The binder covers a mostly helical surface of a sulfurtransferase TusA family protein from Glaesserella sp. A cysteine-bearing loop leads into a helix with exposed hydrophobic and basic side chains, and beside it runs a second helix carrying acids, leucines and a lysine. Everything said here about binding, structures and outcomes alike, comes from computed predictions and has not been measured.

Target sequence: MEYQLDLSDYRCPLPVLMTKRALHSLMPGERLSVIVRHDVSLNDFALLCEKIGARLLQSECLNNGKWTLQFELQAVSSD

The binder is an antibody Fv, starting from these sequences: VH: QVKLVQSGAEVKKPGASVKVSCKASGYDYFSLLAAWVRQAPGQGLEWIGEIVLGYGETNYAQKFQGRATMTADTSTSTVYMELSSLRSEDTAVYYCARVDYIYYTLDVWGQGTTVTVSS VL: DIQMTQSPSSLSASVGDRVTITCQASQDLGRQVNWYQQKPGKAPKLLIYYEGNLHSGVPSRFSGSGSGTDYTFTISSLQPEDIATYYCQQDFSDQLTFGGGTKVEIK

Computed backbone of the complex, before any changes:
């Protein structure tokens, strides 16, 4: 299942914070597509993914100077 | 070196309000996210809330919702925390901190502001 | 709110001893636990972030580990300058909470 979230009205740090909250609400294997401003730090999203066990599957620059970022929540090993 | 400098000690009566300031010293400013933490005498650390400087958006601990108000002045790299309806239990050292918004670590702390509430 | 139960509340150990402090959370934290050191009269200082990563400049005798609800902070060989109170803190939720603290003293 894939969810969508448009964060293109927000600047740093809100897109990262809001993406984190959205990813926490997913089940493992579910996906989230997020629209963000062109001036976001993609590295910030990569670091977020590493921290929470998500994967950035795709990033695509749109005609209007925005990014579409696709994430997938991975299974987290708890032991 | 980055340094957070807080306003001086305050003595207040029950029912009053206090406003504490926190300014980044040198050439640096908060990483767009700042937090306030307090510590009563002999007690542990208690998170009050956080503020997104550019947006002014706040997130308060539920215990402080309705009593704490955080504001920011990005032009001076200064954040403020106001606590209203003071009680003796609000006697504490109040700290500001810079927050890494990815790891949510409080990696730079102010020196603390002692607030004493006494009748 | 996520409760963080830190144990012990205090301990005494000799220089060179291994010191272990634990935090138990009321729910799974996904390793989103940080540890702070606070010396008397001073602001807290970040030691460890995201379960087991050392903050810049932190001596390697400090370590963290854990998963799920159970997290451990260790000083492999206690030094005199490590006399302090140590706090765990969760950042899994946007309602950050600290453990109650562990005061470490020298025998």
């Amino acid at each position: 299942m894939e969810y969508q979230l448009d964060l293109s009205d927000y600047r740093c740090p809100l897109p990262v914070l809001m993406t984190k909250r959205a990813l926490h609400s997913l089940m493992p294997g579910e996906r989230l597509s997020v629209i963000v401003r062109h001036d976001v730090s993609l590295n910030d999203f990569a670091l977020l993914c590493e921290k929470i066990g998500a994967r950035l599957l795709q990033s695509e620059c749109l005609n209007n100077g925005k990014w579409t970022l696709q994430f997938e929540l991975q299974a987290v090993s708890s032991d | 070196q980055v340094k957070l400098v807080q306003s001086g000690a305050e003595v207040k009566k029950p029912g009053a309000s206090v406003k504490v300031s926190c300014k980044a010293s040198g050439y640096d400013y908060f990483s767009l996210l700042a937090a306030w933490v307090r510590q009563a005498p002999g007690q542990g650390l208690e998170w009050i809330g956080e503020i997104v400087l550019g947006y002014g958006e706040t997130n308060y601990a539920q215990k402080f919702q309705g009593r704490a108000t955080m504001t920011a002045d990005t032009s001076t790299s200064t954040v403020y925390m106001e606590l209203s309806s003071l009680r003796s239990e609000d006697t504490a050292v109040y700290y500001c901190a810079r927050v890494d918004y990815i790891y949510y670590t409080l990696d730079v702390w102010g020196q603390g502001t002692t607030v004493t509430v006494s009748s | 709110d996520i409760q963080m139960t830190q144990s012990p509340s205090s301990l005494s150990a000799s220089v060179g001893d291994r010191v272990t402090i634990t935090c138990q959370a009321s729910q799974d934290l996904g390793r989103q636990v940080n540890w702070y050191q606070q010396k008397p009269g001073k602001a807290p200082k970040l030691l460890i972030y995201y379960e087991g990563n050392l903050h810049s400049g932190v001596p390697s005798r400090f370590s963290g580990s854990g998963s799920g609800t159970d997290y451990t902070f260790t000083i492999s060989s206690l030094q005199p300058e490590d006399i302090a109170t140590y706090y765990c803190q969760q950042d899994f939720s946007d309602q950050l909470t600290f453990g109650g603290g562990t005061k470490v003293e020298i025998k």

Numbering is sequential along each chain. Binder residues carry HC or LC, for heavy or light chain, and unprefixed residues belong to the target. At the outset, HC L32, HC V52 and HC Y55 cover the stretch from Y10 to L14, while CDR-H3 spans both helices. The light chain meets K20, R21, H24 and K51. Each round mutates the best design so far, the parent, and is compared with it.

Round 1 pairs HC Y55F with LC D94S, and the result is inferior by the score. In the parent, HC Y55 lies against Y10, R11 and L14 and hydrogen bonds to the R11 backbone, while LC D94 forms a salt bridge with R21. The mutations remove a hydroxyl and a charge, but the variant cannot be placed reliably, so its contacts offer no explanation.

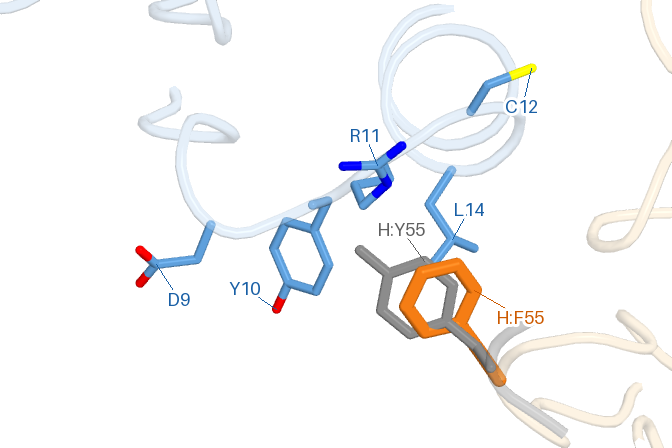
HC Y55F near Y10, R11 and L14, with the old side chain gray, the new one orange and target residues blue. In every panel, a dashed line is a polar contact in that particular model; only those that persist from model to model count as bonds in the text.

Round 2, with HC Y103W and LC Q32D, is superior by the score. LC Q32 merely rested against K51, whereas the aspartate forms a salt bridge with it. In CDR-H3, the tryptophan gives up a backbone hydrogen bond to K51 in this model but spreads over both E50 and K51. LC Y50 gains a hydrogen bond to the E50 backbone, and LC D91 loses its bond to K20. A second acid and a broader ring plausibly suit the lysine's charged tip and aliphatic stem. Both mutations enter the parent.

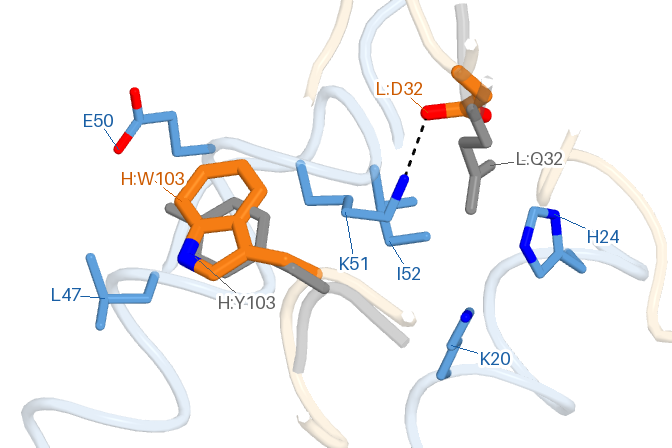
HC Y103W and LC Q32D, with L47, E50, K51 and I52.

In round 3, HC Y55W and HC I102W give a design far inferior by the score. The tyrosine had held the loop around R11, and the isoleucine had fitted against D44 and L47. Two indoles may be too bulky here, but without a trustworthy pose that remains a guess.

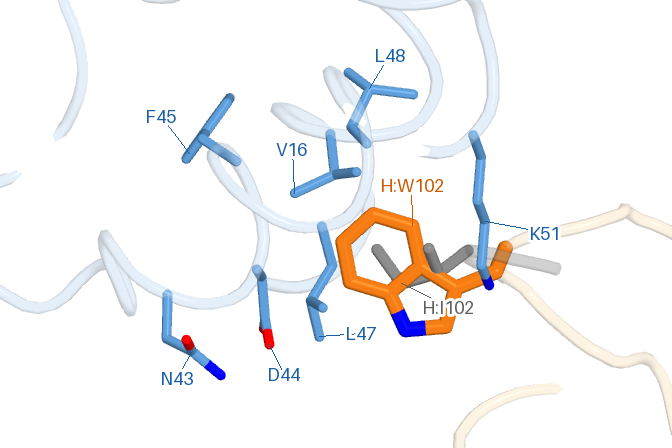
HC I102W, with V16, D44, L47, L48 and K51.

LC N53R and LC F92Y, in round 4, prove superior by the score. The CDR-L2 asparagine had no lasting contact, but arginine is long enough to form a salt bridge with E50. In CDR-L3, the phenylalanine only grazed H24, and the tyrosine settles against it. Either contact could account for the gain, and both mutations are carried forward.

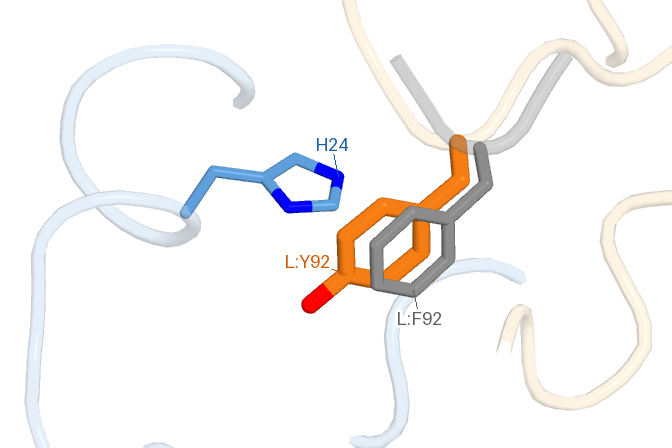
LC F92Y beside H24.

Round 5 combines HC L32Y, HC Y101W and HC I102M, and is far inferior by the score. HC L32 had covered C12 and P13, which the tyrosine fails to do. HC W101 picks up L17 but loses C12 and the hydrogen bond to D44, while the methionine adds L48 to the isoleucine's contacts. New light-chain interactions with H24 and R21 do not compensate. The lost hold on C12 and D44 is a plausible cause.

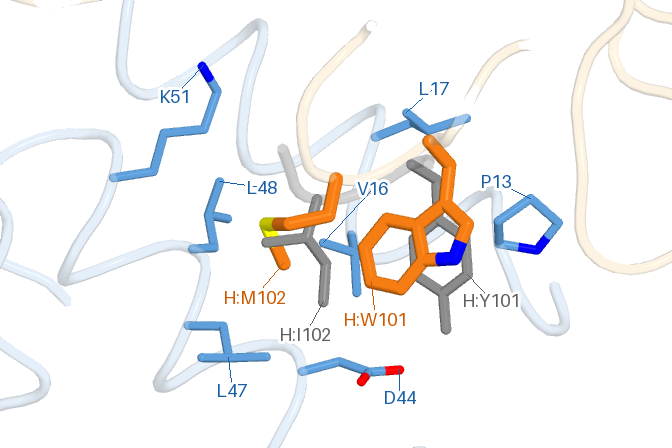
HC Y101W and HC I102M, with P13, V16, L17, D44, L47 and L48.

With HC E57V, HC Y104M and LC G30N, round 6 comes out superior by the score. LC G30 had no stable contact, while the asparagine hydrogen bonds to the I52 backbone and rests on V76. LC D91 also recovers its backbone hydrogen bond to K20. The heavy chain, in contrast, gives things up: the valine drops a salt bridge to R21, and the methionine only brushes L17, K20 and K51, where the tyrosine had pressed on the first two. HC L32 loses P13, and HC W103 loses E50. The new CDR-L1 contacts are an appealing explanation, though no variant isolates them. All three mutations join the parent.

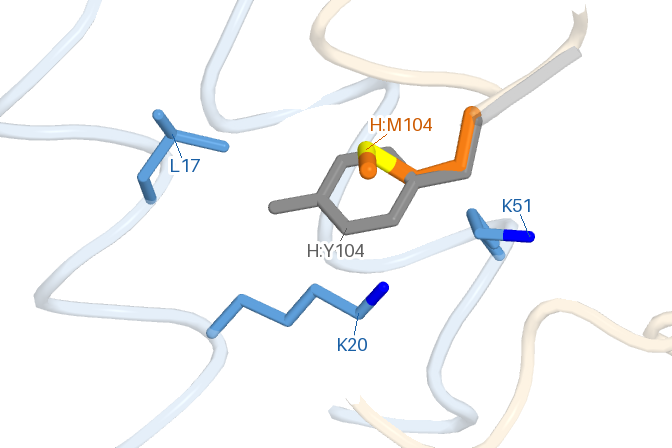
HC Y104M, with L17, K20 and K51.

Round 7 introduces HC L106M and LC E51A and is level with the parent by the score. Neither position holds a contact with the target before or after, which fits the lack of effect. The parent stays, as it does whenever a round ties.

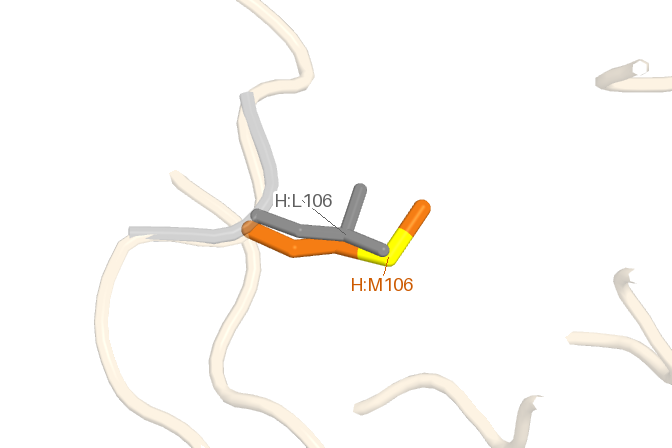
HC L106M, with no target residue close enough to draw.

HC F30E and LC L96F leave round 8 essentially unchanged by the score. The CDR-H1 phenylalanine lay against R11. The glutamate makes no salt bridge with that arginine and only skims C12. LC 96 stays clear of the target, while HC M104 closes on L17. The ring at HC 30 seems dispensable in this combination.

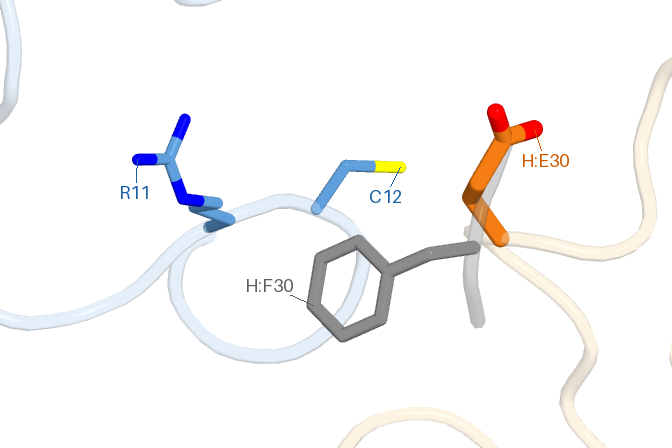
HC F30E near R11 and C12.

Round 9 brings HC Y55H, HC I102F and LC D91G, and ends up far inferior by the score. Histidine preserves the tyrosine's contacts, including the bond to the R11 backbone. Phenylalanine keeps D44 and L47 and adds a backbone hydrogen bond to K51. Glycine retains the backbone bond to K20 but cannot form the salt bridge with K51. Despite extra packing on C12, P13 and L14, HC Y101 no longer lies against D44, and LC N30 and LC Y50 lose their bonds to the I52 and K51 backbones. The damage probably lies along this second helix.

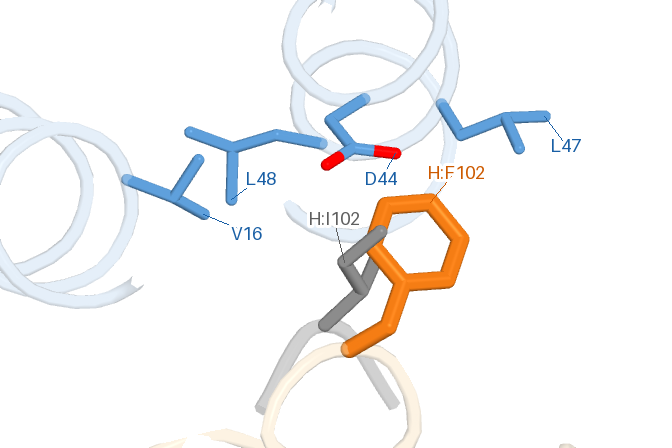
HC I102F, with V16, D44, L47 and L48.

In round 10, HC T105S and LC G52S make no real difference by the score. These are small changes in CDR-H3 and CDR-L2, and neither the old residues nor the new ones engage the target.

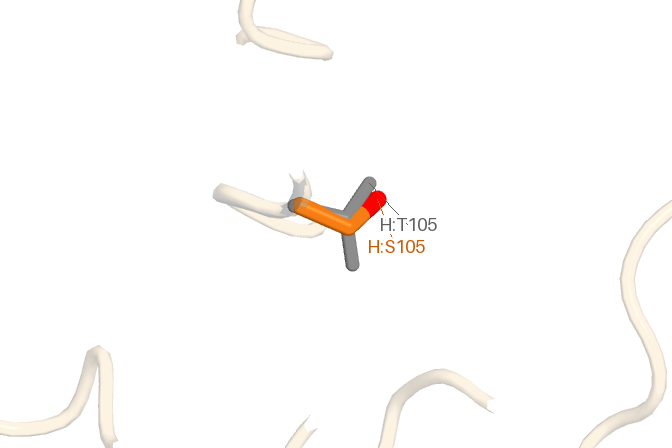
HC T105S, with no target residue within drawing range.

Round 11 tries HC D28N and LC V33L, and ties with the parent by the score. One removes a charge from CDR-H1 and the other adds a carbon in CDR-L1, both without any persistent target contact.

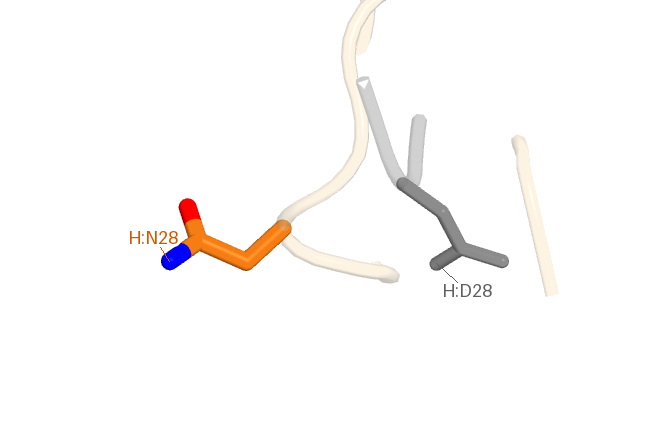
HC D28N, with the old binder laid onto the new pose and no target residue near enough to show.

HC S31E with HC Y55T, in round 12, is about even by the score. Glutamate rests on C12 as serine did. Threonine abandons Y10 and the R11 hydrogen bond and hardly reaches L14. HC V57 takes up L14 as HC V52 leaves it, and LC Y50 loses its bond to the E50 backbone. Evidently the tyrosine's contacts can be spared here, which cautions against blaming HC 55 alone for earlier losses.

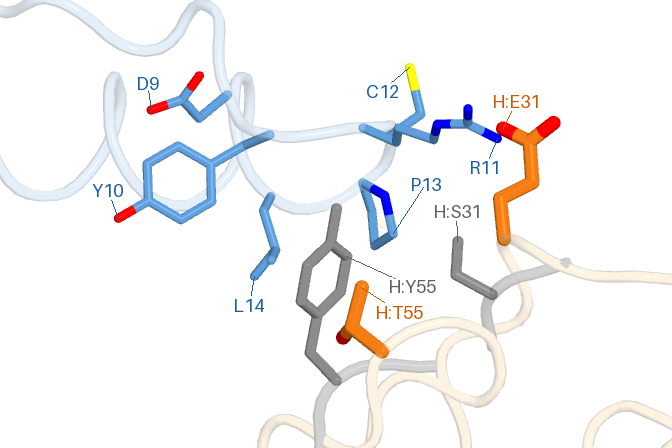
HC Y55T and HC S31E, with Y10, R11, C12, P13 and L14.

Round 13, carrying HC F30Y and HC Y101L, is inferior by the score. The ring at HC 30 shifts from R11 to C12. Leucine at HC 101 keeps P13 and V16 and adds L17, but loses C12 and all contact with D44. HC Y55 also slips off Y10, and LC D91 loses its bond to K20. Since HC 30 tolerated glutamate, the likelier cause is the missing tyrosine at HC 101, whose ring covers a hydrophobic patch while its hydroxyl can reach the acid.

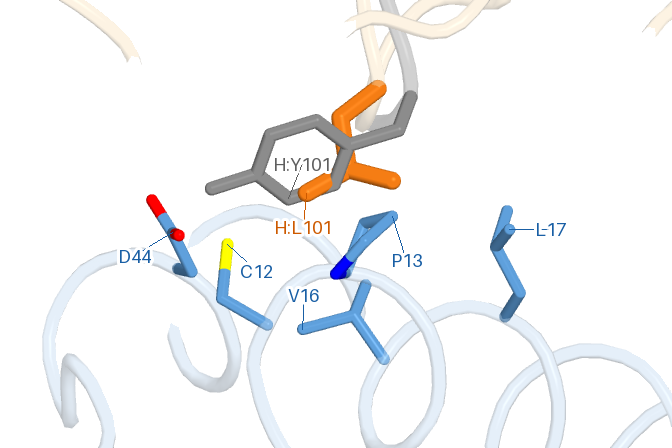
HC Y101L, with C12, P13, V16, L17 and D44.

Round 14 regroups HC L106M, LC V33L and LC G52S, and matches the parent by the score. All three remain out of steady contact, and combining them reveals no hidden benefit.

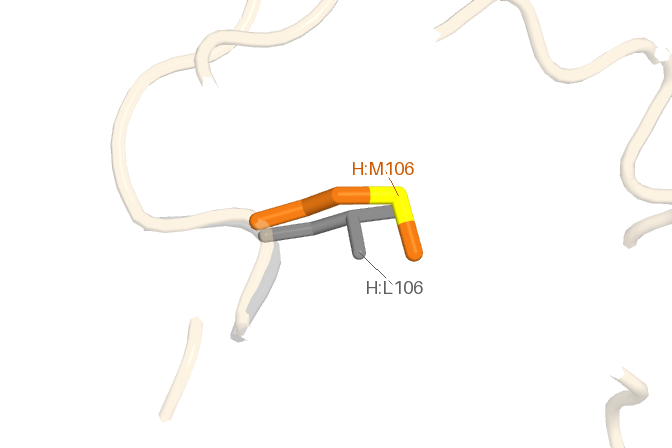
HC L106M, drawn without target residues because none is close.

For round 15 the mutations are HC F30L and HC I102F, and the design is far inferior by the score. Leucine trades R11 for a glancing touch on C12 and P13. The phenylalanine at HC 102 keeps L47 but moves from D44 to L48. HC Y101 again loses its packing on D44, as in round 9, and the salt bridge from LC R53 to E50 breaks. That recurrence suggests a ring at HC 102 disturbs its neighbor.

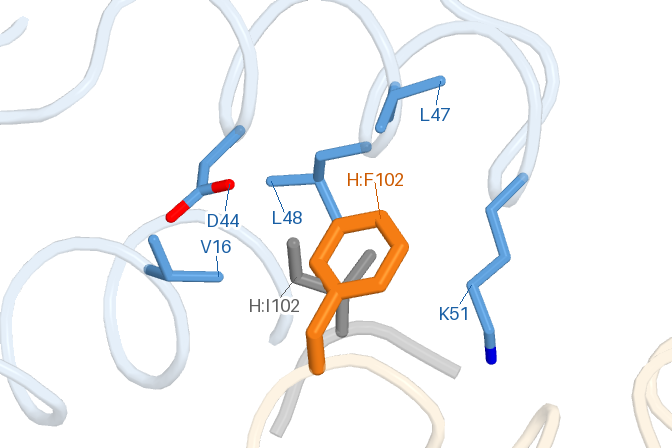
HC I102F among V16, D44, L47, L48 and K51.

HC Y101W and HC W103D make round 16 far inferior by the score. The tryptophan at HC 101 covers the same residues as the tyrosine but makes no hydrogen bond to D44. Aspartate at HC 103 keeps the backbone bond to K51 seen in the current parent, yet loses the packing on L47 and K51 and forms no salt bridge. HC L33 also leaves L17, while HC Y55 and LC N30 gain contacts with R11 and K51. Both mutated sites lose something, so either may be responsible.

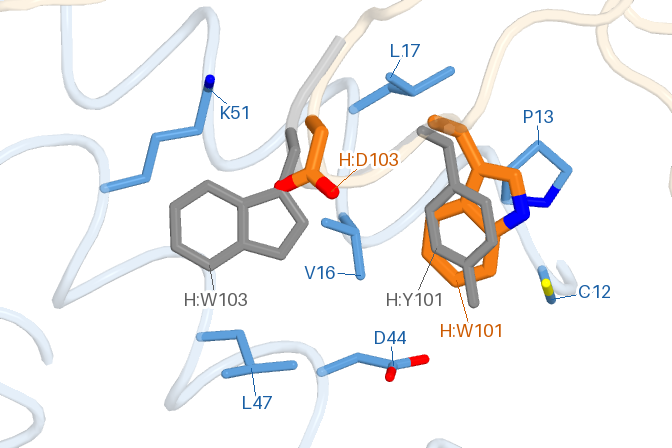
HC Y101W and HC W103D, with P13, V16, D44, L47 and K51.

Round 17 makes HC D28N, HC T105S and LC Q95E, with no appreciable change by the score. None of these positions settles against the target, and the added CDR-L3 acid finds no partner there.

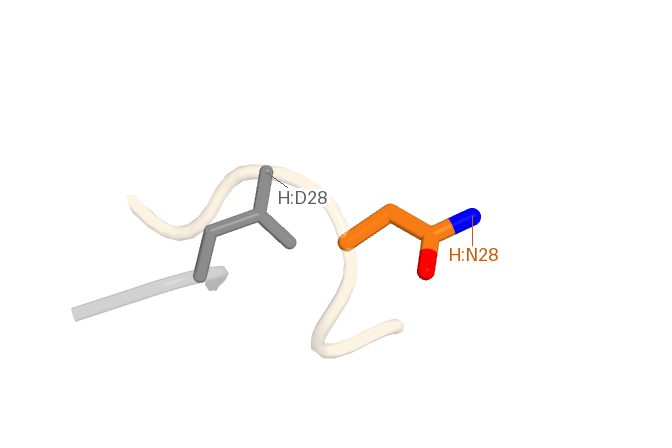
HC D28N, with the old binder superimposed on the new pose and no target residue in range.

Round 18 couples HC Y55W with LC D91W and is far inferior by the score. HC W55 still covers Y10 and L14 but lacks the bond to R11. LC W91 loses both the K51 salt bridge and the K20 backbone bond, and only grazes K20. HC I102 gains a backbone bond to K51. Because round 12 tolerated losing the R11 bond, suspicion falls on removing the aspartate, although tryptophan's bulk at either site could contribute.

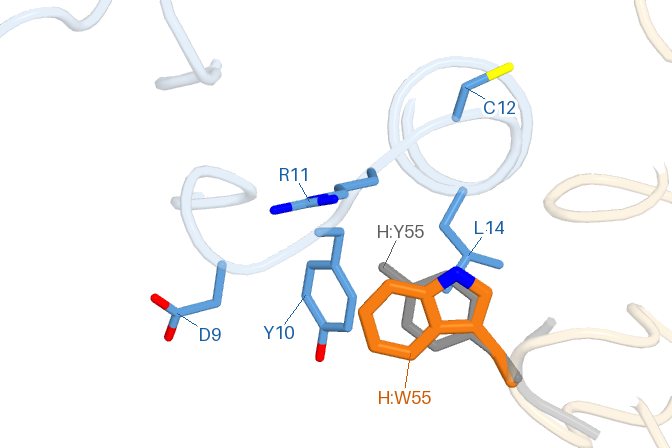
HC Y55W, with Y10, R11, C12 and L14.

The best design overall is the one from round 6. It carries HC E57V, HC Y103W, HC Y104M, LC G30N, LC Q32D, LC N53R and LC F92Y, is far superior to the start by the score, and has a confidently predicted interface.

Its sequences are: VH: QVKLVQSGAEVKKPGASVKVSCKASGYDYFSLLAAWVRQAPGQGLEWIGEIVLGYGVTNYAQKFQGRATMTADTSTSTVYMELSSLRSEDTAVYYCARVDYIWMTLDVWGQGTTVTVSS VL: DIQMTQSPSSLSASVGDRVTITCQASQDLNRDVNWYQQKPGKAPKLLIYYEGRLHSGVPSRFSGSGSGTDYTFTISSLQPEDIATYYCQQDYSDQLTFGGGTKVEIK

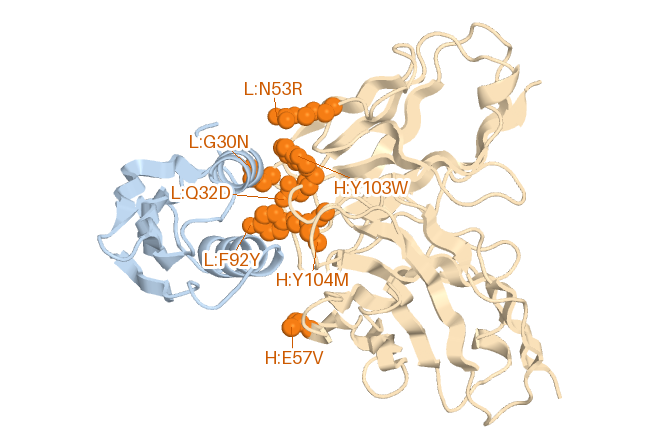
The whole final complex, with the target pale blue, the binder pale orange and the side chains that differ from the start as orange spheres.

The predictions favor a binder that surrounds K51, with acids at LC 32 and LC 91 for its charge and aromatic residues at HC 103 and LC 50 for its stem. Around that center they favor arginine at LC 53 for E50, asparagine at LC 30 for the I52 backbone, and tyrosine at LC 92 against H24. On the heavy chain, they favor tyrosine at HC 101, covering C12, P13 and V16 while hydrogen bonding to D44, and a compact isoleucine at HC 102 against D44 and L47. These preferences are inferred from mutations made in groups.

The changes to avoid, by the same predictions, are replacing HC Y101, putting methionine or an aromatic ring at HC 102, exchanging HC W103 for an acid, and removing the acid at LC 91. The loop around R11 appears more forgiving, although tryptophan at HC 55 occurs only in much poorer designs, and a salt bridge to R21 seems optional. Conservative changes that stay out of reach of the target bring no predicted gain.